# Side-chain replacements in an antibody Fv against a Eubacteriales regulatory protein

The surface this antibody covers is a helix and its neighbouring loops on a regulatory protein from Eubacteriales. It is a largely basic patch, with arginines and an exposed leucine on the helix and adjacent lysines on a loop beside it. All the structures and binding effects described here come from computational prediction, not from laboratory measurement.

The target sequence: MYMKLIDVGFGNSVSADRIVAIVTTDSLPIRRMIQDAKDTGRAIDVTCGKKTLAVLITDSDHLILSADDVESIKSKLTDN

The starting Fv: VH: QVQLQQWGAGLLKPSETLSLTCAVYGGSVSDSDWSWIRQPPGKGLEWIGEIELGEVKKYNPSLKSRVTMSVDTSKNQFSLKVSSVTAADTAVYFCARVVYEYNYFDVWGKGTTVTVSS VL: QSVLTQPPSASGTPGQRVSISCSGSSSNLRGAYVWWYQQLPGTAPKLLIFKNNKRPSGVPDRFSGSKSGTSASLAISGLRSEDEADYYCAAYLSNDGPPVFGTGTKVTVL

Modelled complex:
Amino acid sequence: MYMKLIDVGFGNSVSADRIVAIVTTDSLPIRRMIQDAKDTGRAIDVTCGKKTLAVLITDSDHLILSADDVESIKSKLTDN
Amino acid sequence: QVQLQQWGAGLLKPSETLSLTCAVYGGSVSDSDWSWIRQPPGKGLEWIGEIELGEVKKYNPSLKSRVTMSVDTSKNQFSLKVSSVTAADTAVYFCARVVYEYNYFDVWGKGTTVTVSS
Amino acid sequence: QSVLTQPPSASGTPGQRVSISCSGSSSNLRGAYVWWYQQLPGTAPKLLIFKNNKRPSGVPDRFSGSKSGTSASLAISGLRSEDEADYYCAAYLSNDGPPVFGTGTKVTVL
């Protein structure tokens, strides 16, 4: 089975099998996690200046910050 | 519907600390993001900072060293302090609710006029 | 640094169309969404347009927004005396930066 890439916005892609979790930004623990990742250089911000609507937690402890919502990203993982 | 009511001292001397309070009605201070925005006389708007979900604080880098925002969940209020004020801090100060997803300010307080004497 | 420039004033007679431009430095605005706020005299700003061209509920359709490249525009058709106000564009021009407000345009109804 080949590695599946999913679109996370603005022409950026991530390997689906490297994603541990996809979470919304509606909770305080996630907002804290985003800020900590930014402060420690672990955030990969691909929002292009828009608000983060989804956080993809990778197996390398990096966070991918996407302006696409969780439902949109989840549908790309489950389709095909 | 969320409504905001704001107050604070309007006349200050240089070097004093500006202190403003915004009370939230029709919602919880912990359930939304909140901002302070100021407008010097005859000039445009300047964003001061934002409190996300009643805790996570972000500040305008140009003001960060002098600005503190806080939340009192028991009173359902959030507050702004600006230390060491000068005449450049004279402005109308607004509190506002941030709509996170679309990143705009949809509910505003009526404004508090702050004058720093020379 | 980043500045959103608007004409300082615009005017028209009742029933006319008035347009207000908003421009930023080159590539920053090209990928950004633009908001517009109306500020009536003595009041707080009110959201008029979001995401370039969307109207929130309660905003008349004579207000319209557009964006092309590095420039955005607010148009007021069917100008009325109650439209006399200051108008500000706004955008987030960098990741994690503050929102940037435009320099403002005073619209006068003659």

Numbering runs sequentially along each chain and follows no antibody scheme. At the start, heavy-chain Asp33 and Glu52 form salt bridges with target Arg31, while heavy-chain Leu53, Glu55 and Val56 lie against the helix. CDR-H3 reaches the loop around target Lys51, and the light chain meets target Lys38 and Lys50. Each variant is built on the baseline, the best design so far, and compared with it.

## Heavy-chain Leu53→Phe / light-chain Tyr92→Gln

After these replacements, the binder is predicted to lose affinity relative to the starting design. Heavy-chain Leu53, in CDR-H2, rests against target Ser27, Leu28 and Arg31, whereas light-chain Tyr92 only grazes target Gly49. The phenyl ring may fit poorly in the leucine's place, but the variant has no reliable pose and neither change is isolated. The starting design remains the baseline.

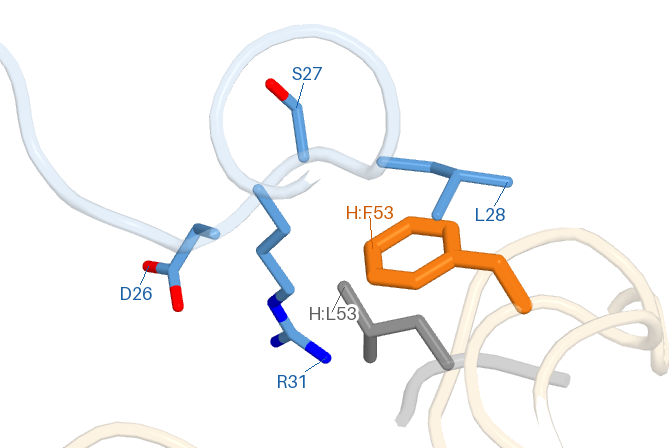
Heavy-chain Leu53→Phe, with the old side chain gray, the new one orange, and target Asp26, Ser27, Leu28 and Arg31 blue. Here and below, any dashes link polar atoms that lie close in one sampled model; some don't hold up in repeat predictions, and the text doesn't count them.

## Light-chain Tyr33→Asp

With this replacement applied, predicted binding is greatly enhanced. The CDR-L1 tyrosine lies against target Lys50, and the aspartate makes a salt bridge with it, suggesting that this lysine is better served by a countercharge than by a ring. The backbone hydrogen bond from light-chain Gly31 to that lysine disappears, while heavy-chain Val56 gains contact with target Arg32 and Gln35. The aspartate is carried forward.

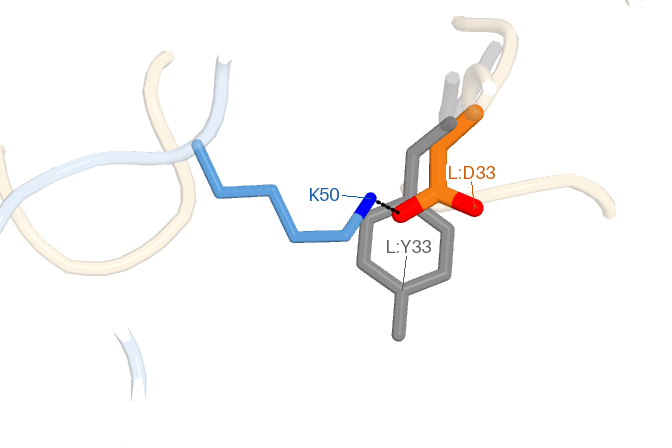
Light-chain Tyr33→Asp beside target Lys50.

## Heavy-chain Val56→Ile

When this CDR-H2 valine becomes isoleucine, computed affinity climbs. Valine touches target Arg31, Arg32 and Gln35; isoleucine keeps the arginines and exchanges Gln35 for Leu28, so its extra carbon plausibly improves hydrophobic packing on the helix. Elsewhere, heavy-chain Lys58 no longer sits near the like charge of target Lys51, and light-chain Asn95 loses contact with target Cys48 and its hydrogen bond to Gly49. This variant becomes the baseline.

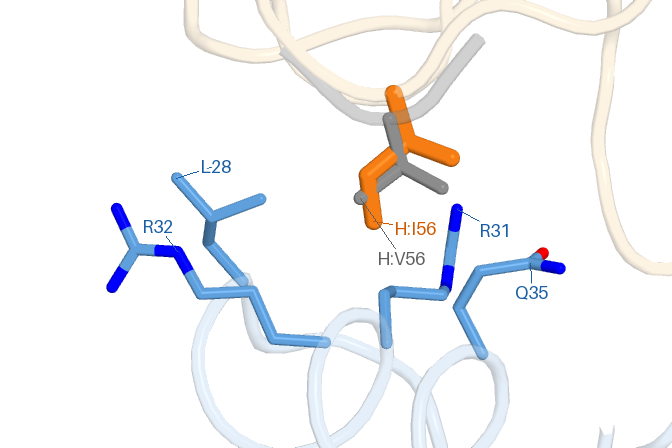
Heavy-chain Val56→Ile with target Leu28, Arg31, Arg32 and Gln35.

## Heavy-chain Tyr100→Arg

This replacement sharply lowers modelled affinity. The CDR-H3 tyrosine nestles among target Thr25, Arg31, Lys51 and Thr52, and hydrogen-bonds to the Thr52 backbone. Arginine retains that bond and also bonds to Thr25, but it brings a positive charge up against Arg31 and Lys51. Repulsion probably outweighs the hydrogen bonding, and the tyrosine stays.

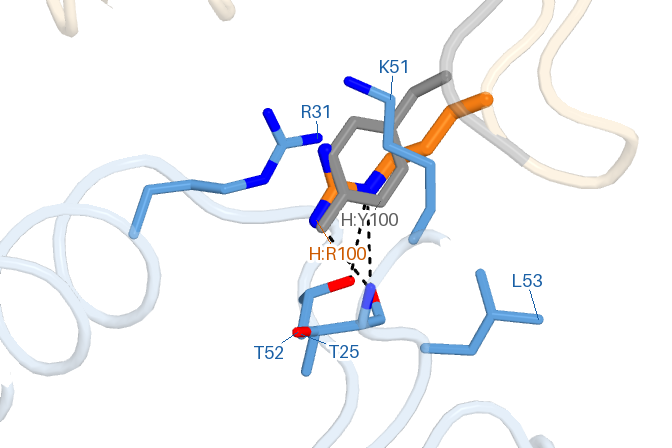
Heavy-chain Tyr100→Arg among target Thr25, Arg31, Lys51, Thr52 and Leu53.

## Heavy-chain Glu55→Met / light-chain Ala32→Glu

On this prediction, the pair would make binding weaker. Methionine preserves the CDR-H2 glutamate's contact with target Leu28 but cannot form its salt bridge to target Arg32. Light-chain position 32 only brushes target Lys50 with either side chain. The missing bridge is the likelier cause, although the changes are not separated, and neither is kept.

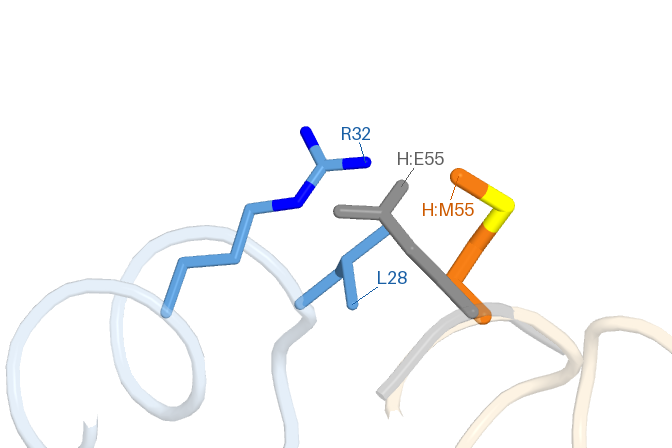
Heavy-chain Glu55→Met beside target Leu28 and Arg32.

## Heavy-chain Leu53→Gly / Tyr100→Phe

After these replacements, the binder is expected to show a large loss in affinity against the baseline. Glycine removes the side chain that covers target Ser27, Leu28 and Arg31, and phenylalanine removes the hydroxyl that presumably bonds to the target Thr52 backbone. Either could matter, and no dependable complex emerges to distinguish them. The baseline is unchanged.

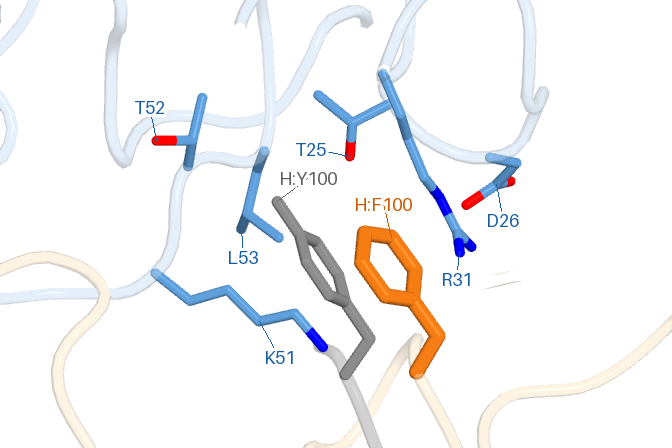
Heavy-chain Tyr100→Phe with target Thr25, Asp26, Arg31, Lys51, Thr52 and Leu53.

## Heavy-chain Glu101→Arg / light-chain Leu93→Lys

With both applied, binding is predicted to improve. In CDR-H3, the glutamate leans on target Leu53; arginine does too, and also reaches target Asp69 to form a salt bridge. In CDR-L3, the leucine has no consistent contact and the lysine just skims target Gly49, while nearby light-chain Asn95 gains a hydrogen bond to the target Lys50 backbone. Pairing with an acid at the edge of the basic patch is an attractive explanation, but the gain belongs to the replacements jointly. Both enter the baseline.

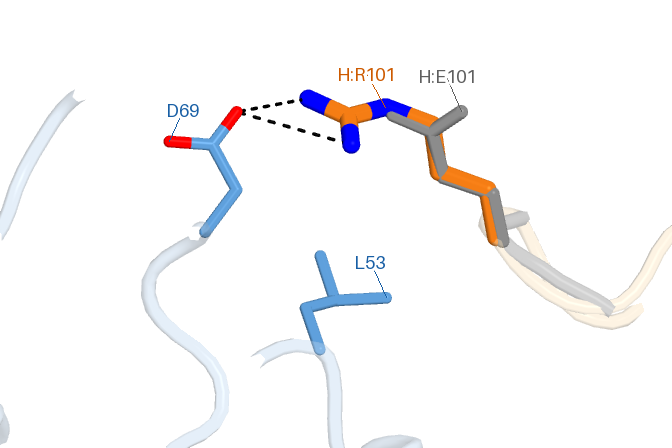
Heavy-chain Glu101→Arg beside target Leu53 and Asp69.

## Heavy-chain Ile56→Pro / light-chain Gly31→Ala

Where these replacements are made, computed affinity falls steeply. The isoleucine sits on target Leu28, Arg31 and Arg32, while the CDR-L1 glycine is marginal to target Lys50. Both introducing proline and removing glycine restrict the backbone, so either loop might be distorted, though the variant cannot be placed with enough certainty to tell. Neither is retained.

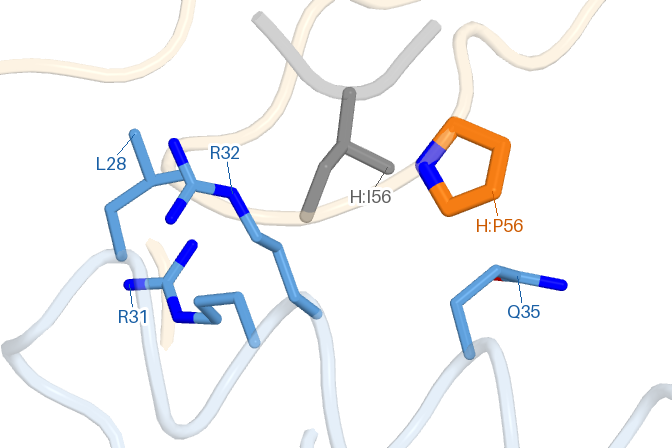
Heavy-chain Ile56→Pro, laid onto the earlier design's pose, with target Leu28, Arg31, Arg32 and Gln35.

## Heavy-chain Tyr100→Phe

On its own, this replacement greatly lowers predicted affinity. The ring still meets target Thr25, Arg31 and Lys51, but the hydrogen bond to the Thr52 backbone is gone, along with packing on target Thr52 and Leu53. Heavy-chain Arg101 also stops packing against target Asp69. Since only the hydroxyl is removed, it seems to anchor this part of CDR-H3. The baseline keeps tyrosine.

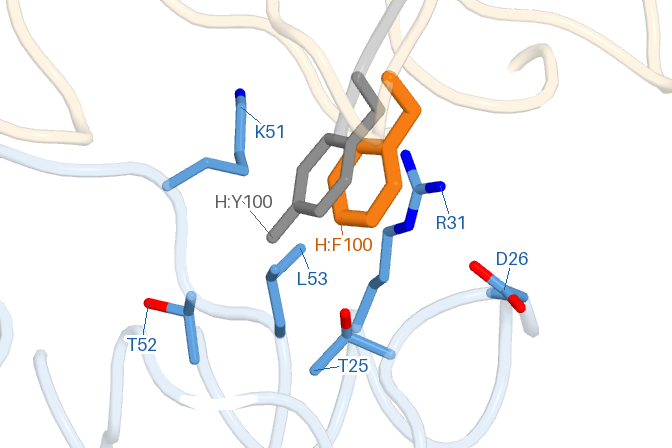
Heavy-chain Tyr100→Phe among target Thr25, Asp26, Arg31, Lys51, Thr52 and Leu53.

## Heavy-chain Leu53→Arg / Asn103→Gly

As modelled, this pair would make binding much weaker. Arginine puts a positive charge where leucine lies against target Arg31, and glycine removes the CDR-H3 side chain resting on target Lys51. Repulsion and lost packing are both reasonable guesses, but there is no trustworthy pose to check them against. The baseline stands.

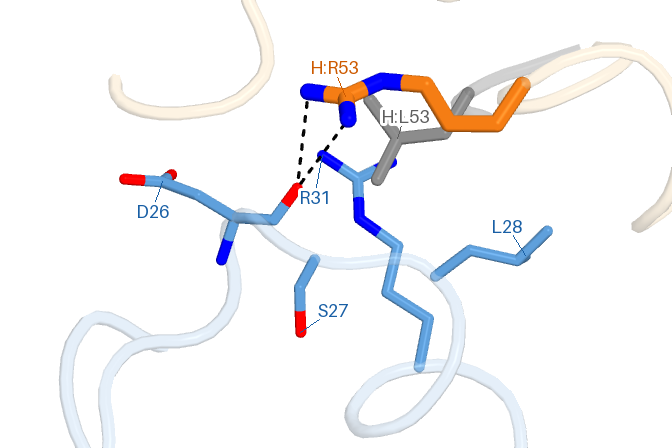
Heavy-chain Leu53→Arg with target Asp26, Ser27, Leu28 and Arg31.

## Heavy-chain Tyr100→His / Arg101→Lys

After these neighbouring replacements, the binder shows a large predicted loss in affinity. Histidine hydrogen-bonds to target Thr25, Arg31 and Lys51 but misses the Thr52 backbone. Lysine hardly reaches target Leu53 and lacks the arginine's bridge to Asp69. Heavy-chain Glu50 and Glu52 also lose the salt bridges they make to target Lys51 in the baseline. The new hydrogen bonds apparently do not compensate, and the pair is dropped.

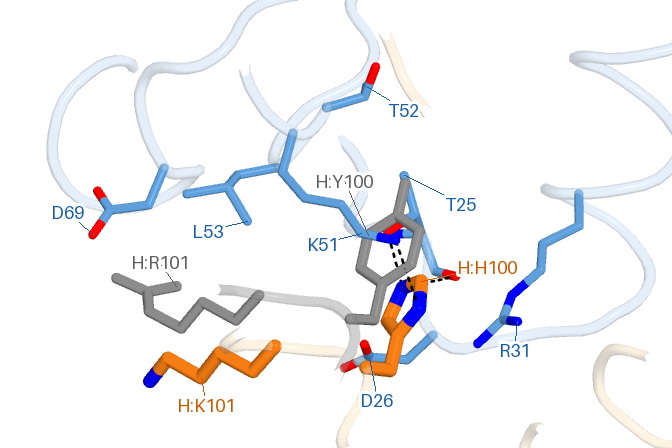
Heavy-chain Tyr100→His / Arg101→Lys with target Thr25, Asp26, Arg31, Lys51, Thr52, Leu53 and Asp69.

## Heavy-chain Glu55→Asp / light-chain Ser94→Pro

With these applied, expected binding is much reduced. Aspartate keeps the charge but may be too short to span target Leu28 and Arg32 as glutamate does. The serine makes only a glancing contact with target Gly49, yet proline could reshape CDR-L3. The variant's placement is too uncertain to settle the matter, and neither change is kept.

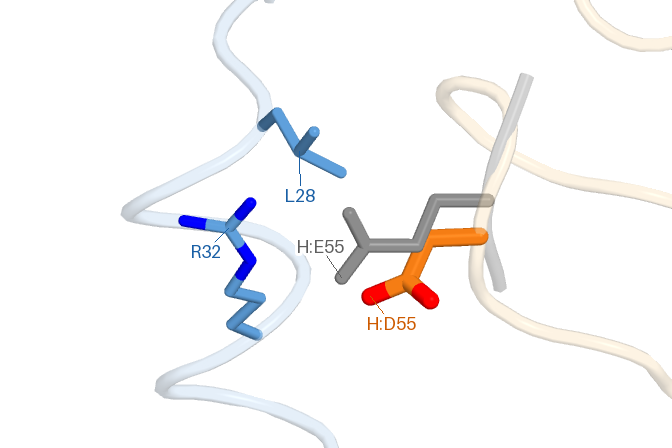
Heavy-chain Glu55→Asp, laid onto the earlier design's pose, beside target Leu28 and Arg32.

## Heavy-chain Arg101→Glu / light-chain Lys93→Val

Where this pair is introduced, modelled affinity drops. The restored glutamate still touches target Leu53 but gives up the packing and salt bridge with Asp69, while light-chain position 93 stays peripheral to target Gly49. This supports a role for the bridge, although again both positions change together. The baseline retains arginine and lysine.

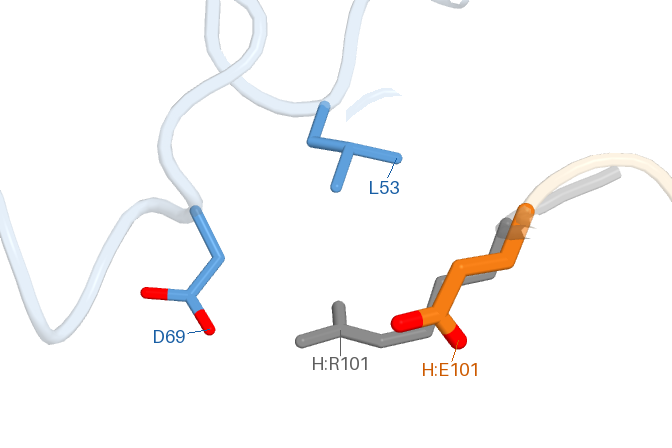
Heavy-chain Arg101→Glu beside target Leu53 and Asp69.

## Heavy-chain Tyr100→Asp

Aspartate here lowers computed affinity by a wide margin. It forms salt bridges with target Arg31 and Lys51, but sacrifices the tyrosine's packing and its bond to the Thr52 backbone, and sits near the like charge of target Asp26. Heavy-chain Glu50 and Glu52 meanwhile lose their bridges to target Lys51, so the new acid seems partly to displace existing partners. It is not carried forward.

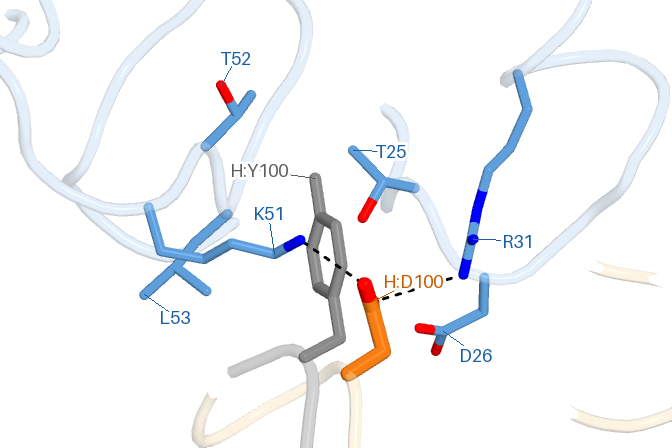
Heavy-chain Tyr100→Asp among target Thr25, Asp26, Arg31, Lys51, Thr52 and Leu53.

## Heavy-chain Arg101→Trp

On this prediction, tryptophan would make binding far weaker. It covers target Leu53 and Asp69 as arginine does, but offers no countercharge. Heavy-chain Tyr100 also loses packing on target Thr52 and Leu53, and heavy-chain Glu52 loses its bridge to target Lys51. The bulky ring may therefore disturb its neighbours as well as forfeit a salt bridge. Arginine stays.

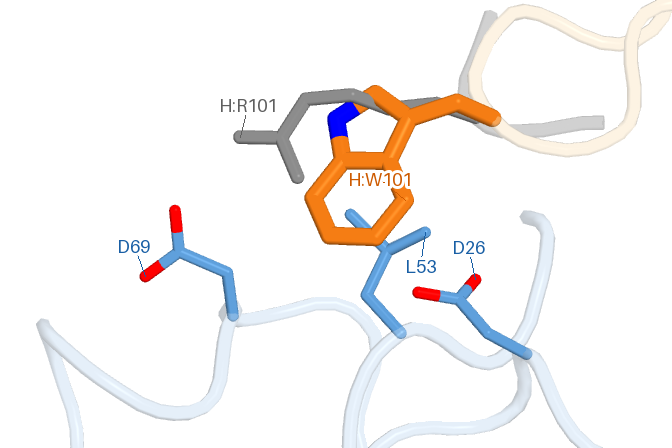
Heavy-chain Arg101→Trp with target Asp26, Leu53 and Asp69.

## Heavy-chain Glu52→Tyr

After this replacement, the binder is predicted to lose a great deal of affinity. The CDR-H2 glutamate bridges target Arg31 and Lys51, linking the helix to the loop. The tyrosine variant yields no convincing pose, so lost charge and added bulk both remain possible causes. The glutamate is retained.

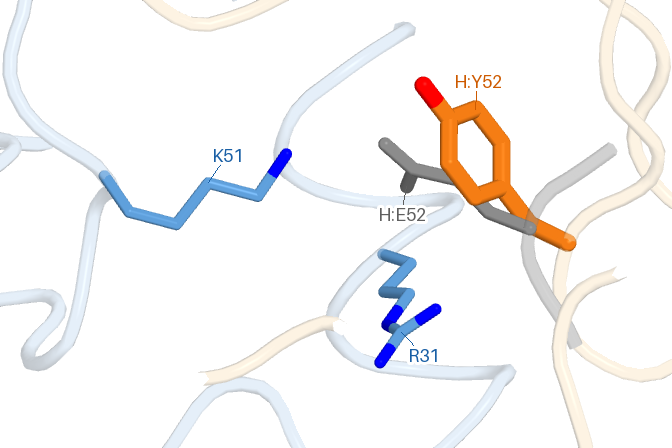
Heavy-chain Glu52→Tyr beside target Arg31 and Lys51.

## Heavy-chain Ile56→Asp

With aspartate in place, modelled binding is severely reduced. Isoleucine's packing on target Leu28, Arg31 and Arg32 gives way to no persistent contact, and the binder shifts. Heavy-chain Asp31 picks up target Leu28 and Arg32, but heavy-chain Glu52 loses its bridges to target Arg31 and Lys51. Despite the nearby arginines, this position appears to need a nonpolar surface, and the baseline keeps isoleucine.

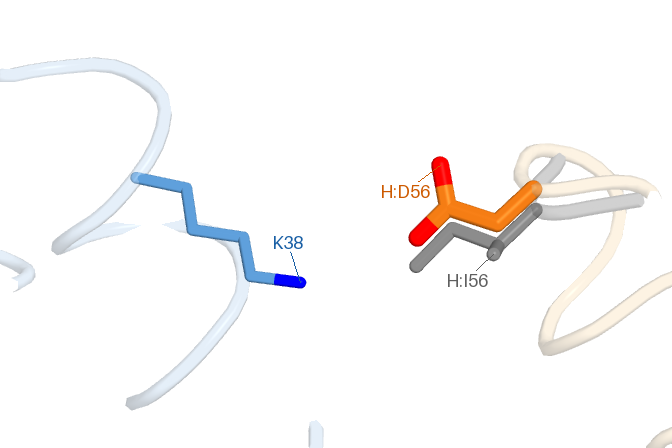
Heavy-chain Ile56→Asp, with the old binder laid onto the new pose and target Lys38 drawn.

## Heavy-chain Asp33→Asn / light-chain Asp96→Glu

Where these replacements are made, predicted affinity declines. The CDR-H1 aspartate's salt bridge to target Arg31 is replaced by a hydrogen bond from asparagine to target Gln35. In CDR-L3, the aspartate bridges target Lys38, whereas glutamate finds no stable partner. The whole pose differs, so the loss cannot be assigned to either site. Neither change is kept.

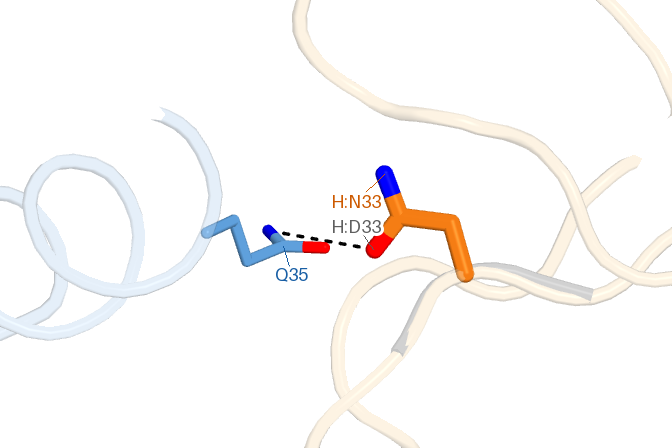
Heavy-chain Asp33→Asn, with the old binder laid onto the new pose and target Gln35 drawn.

## The resulting design

The best design carries heavy-chain Val56→Ile / Glu101→Arg and light-chain Tyr33→Asp / Leu93→Lys. It is predicted to bind far better than the start, and its interface is modelled with confidence.

Its sequence: VH: QVQLQQWGAGLLKPSETLSLTCAVYGGSVSDSDWSWIRQPPGKGLEWIGEIELGEIKKYNPSLKSRVTMSVDTSKNQFSLKVSSVTAADTAVYFCARVVYRYNYFDVWGKGTTVTVSS VL: QSVLTQPPSASGTPGQRVSISCSGSSSNLRGADVWWYQQLPGTAPKLLIFKNNKRPSGVPDRFSGSKSGTSASLAISGLRSEDEADYYCAAYKSNDGPPVFGTGTKVTVL

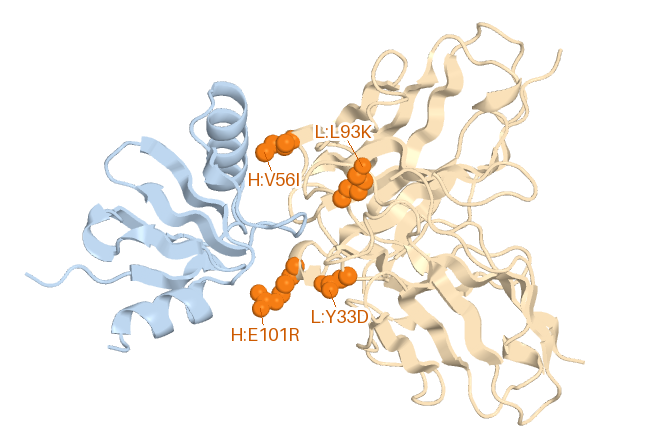
The whole final complex, with the target pale blue, the binder pale orange and the side chains that differ from the start as orange spheres.

## What this target wants from a binder

The predictions favor acids placed to meet particular basic residues: heavy-chain Asp33 and Glu52 at target Arg31, heavy-chain Glu50 and Glu52 at target Lys51, heavy-chain Glu55 at target Arg32, and light-chain Asp33 and Asp96 at target Lys50 and Lys38, respectively. Of these, only heavy-chain position 52 and light-chain position 33 are tested alone. Near target Asp69 the preference reverses, and heavy-chain position 101 does best with arginine.

Among the charges, the models favor aliphatic side chains against the helix around target Leu28, with isoleucine at heavy-chain position 56 and, on evidence from paired replacements only, leucine at 53. Heavy-chain position 100 does best with tyrosine, which combines ring packing with a hydrogen bond to the target Thr52 backbone. Light-chain Asn95, never varied, adds hydrogen bonds to target Lys38, Asp45, Thr47 and the loop that follows.

The predictions argue against trading those packed side chains for charges, even complementary ones, and against a bulky neutral ring in place of the salt-bridging residue at heavy-chain position 52 or 101. Variants that introduce proline or glycine into the contact loops also fare badly, though always alongside another change. Even a conservative replacement deserves care, since removing just the hydroxyl of heavy-chain Tyr100 brings a large loss in predicted affinity.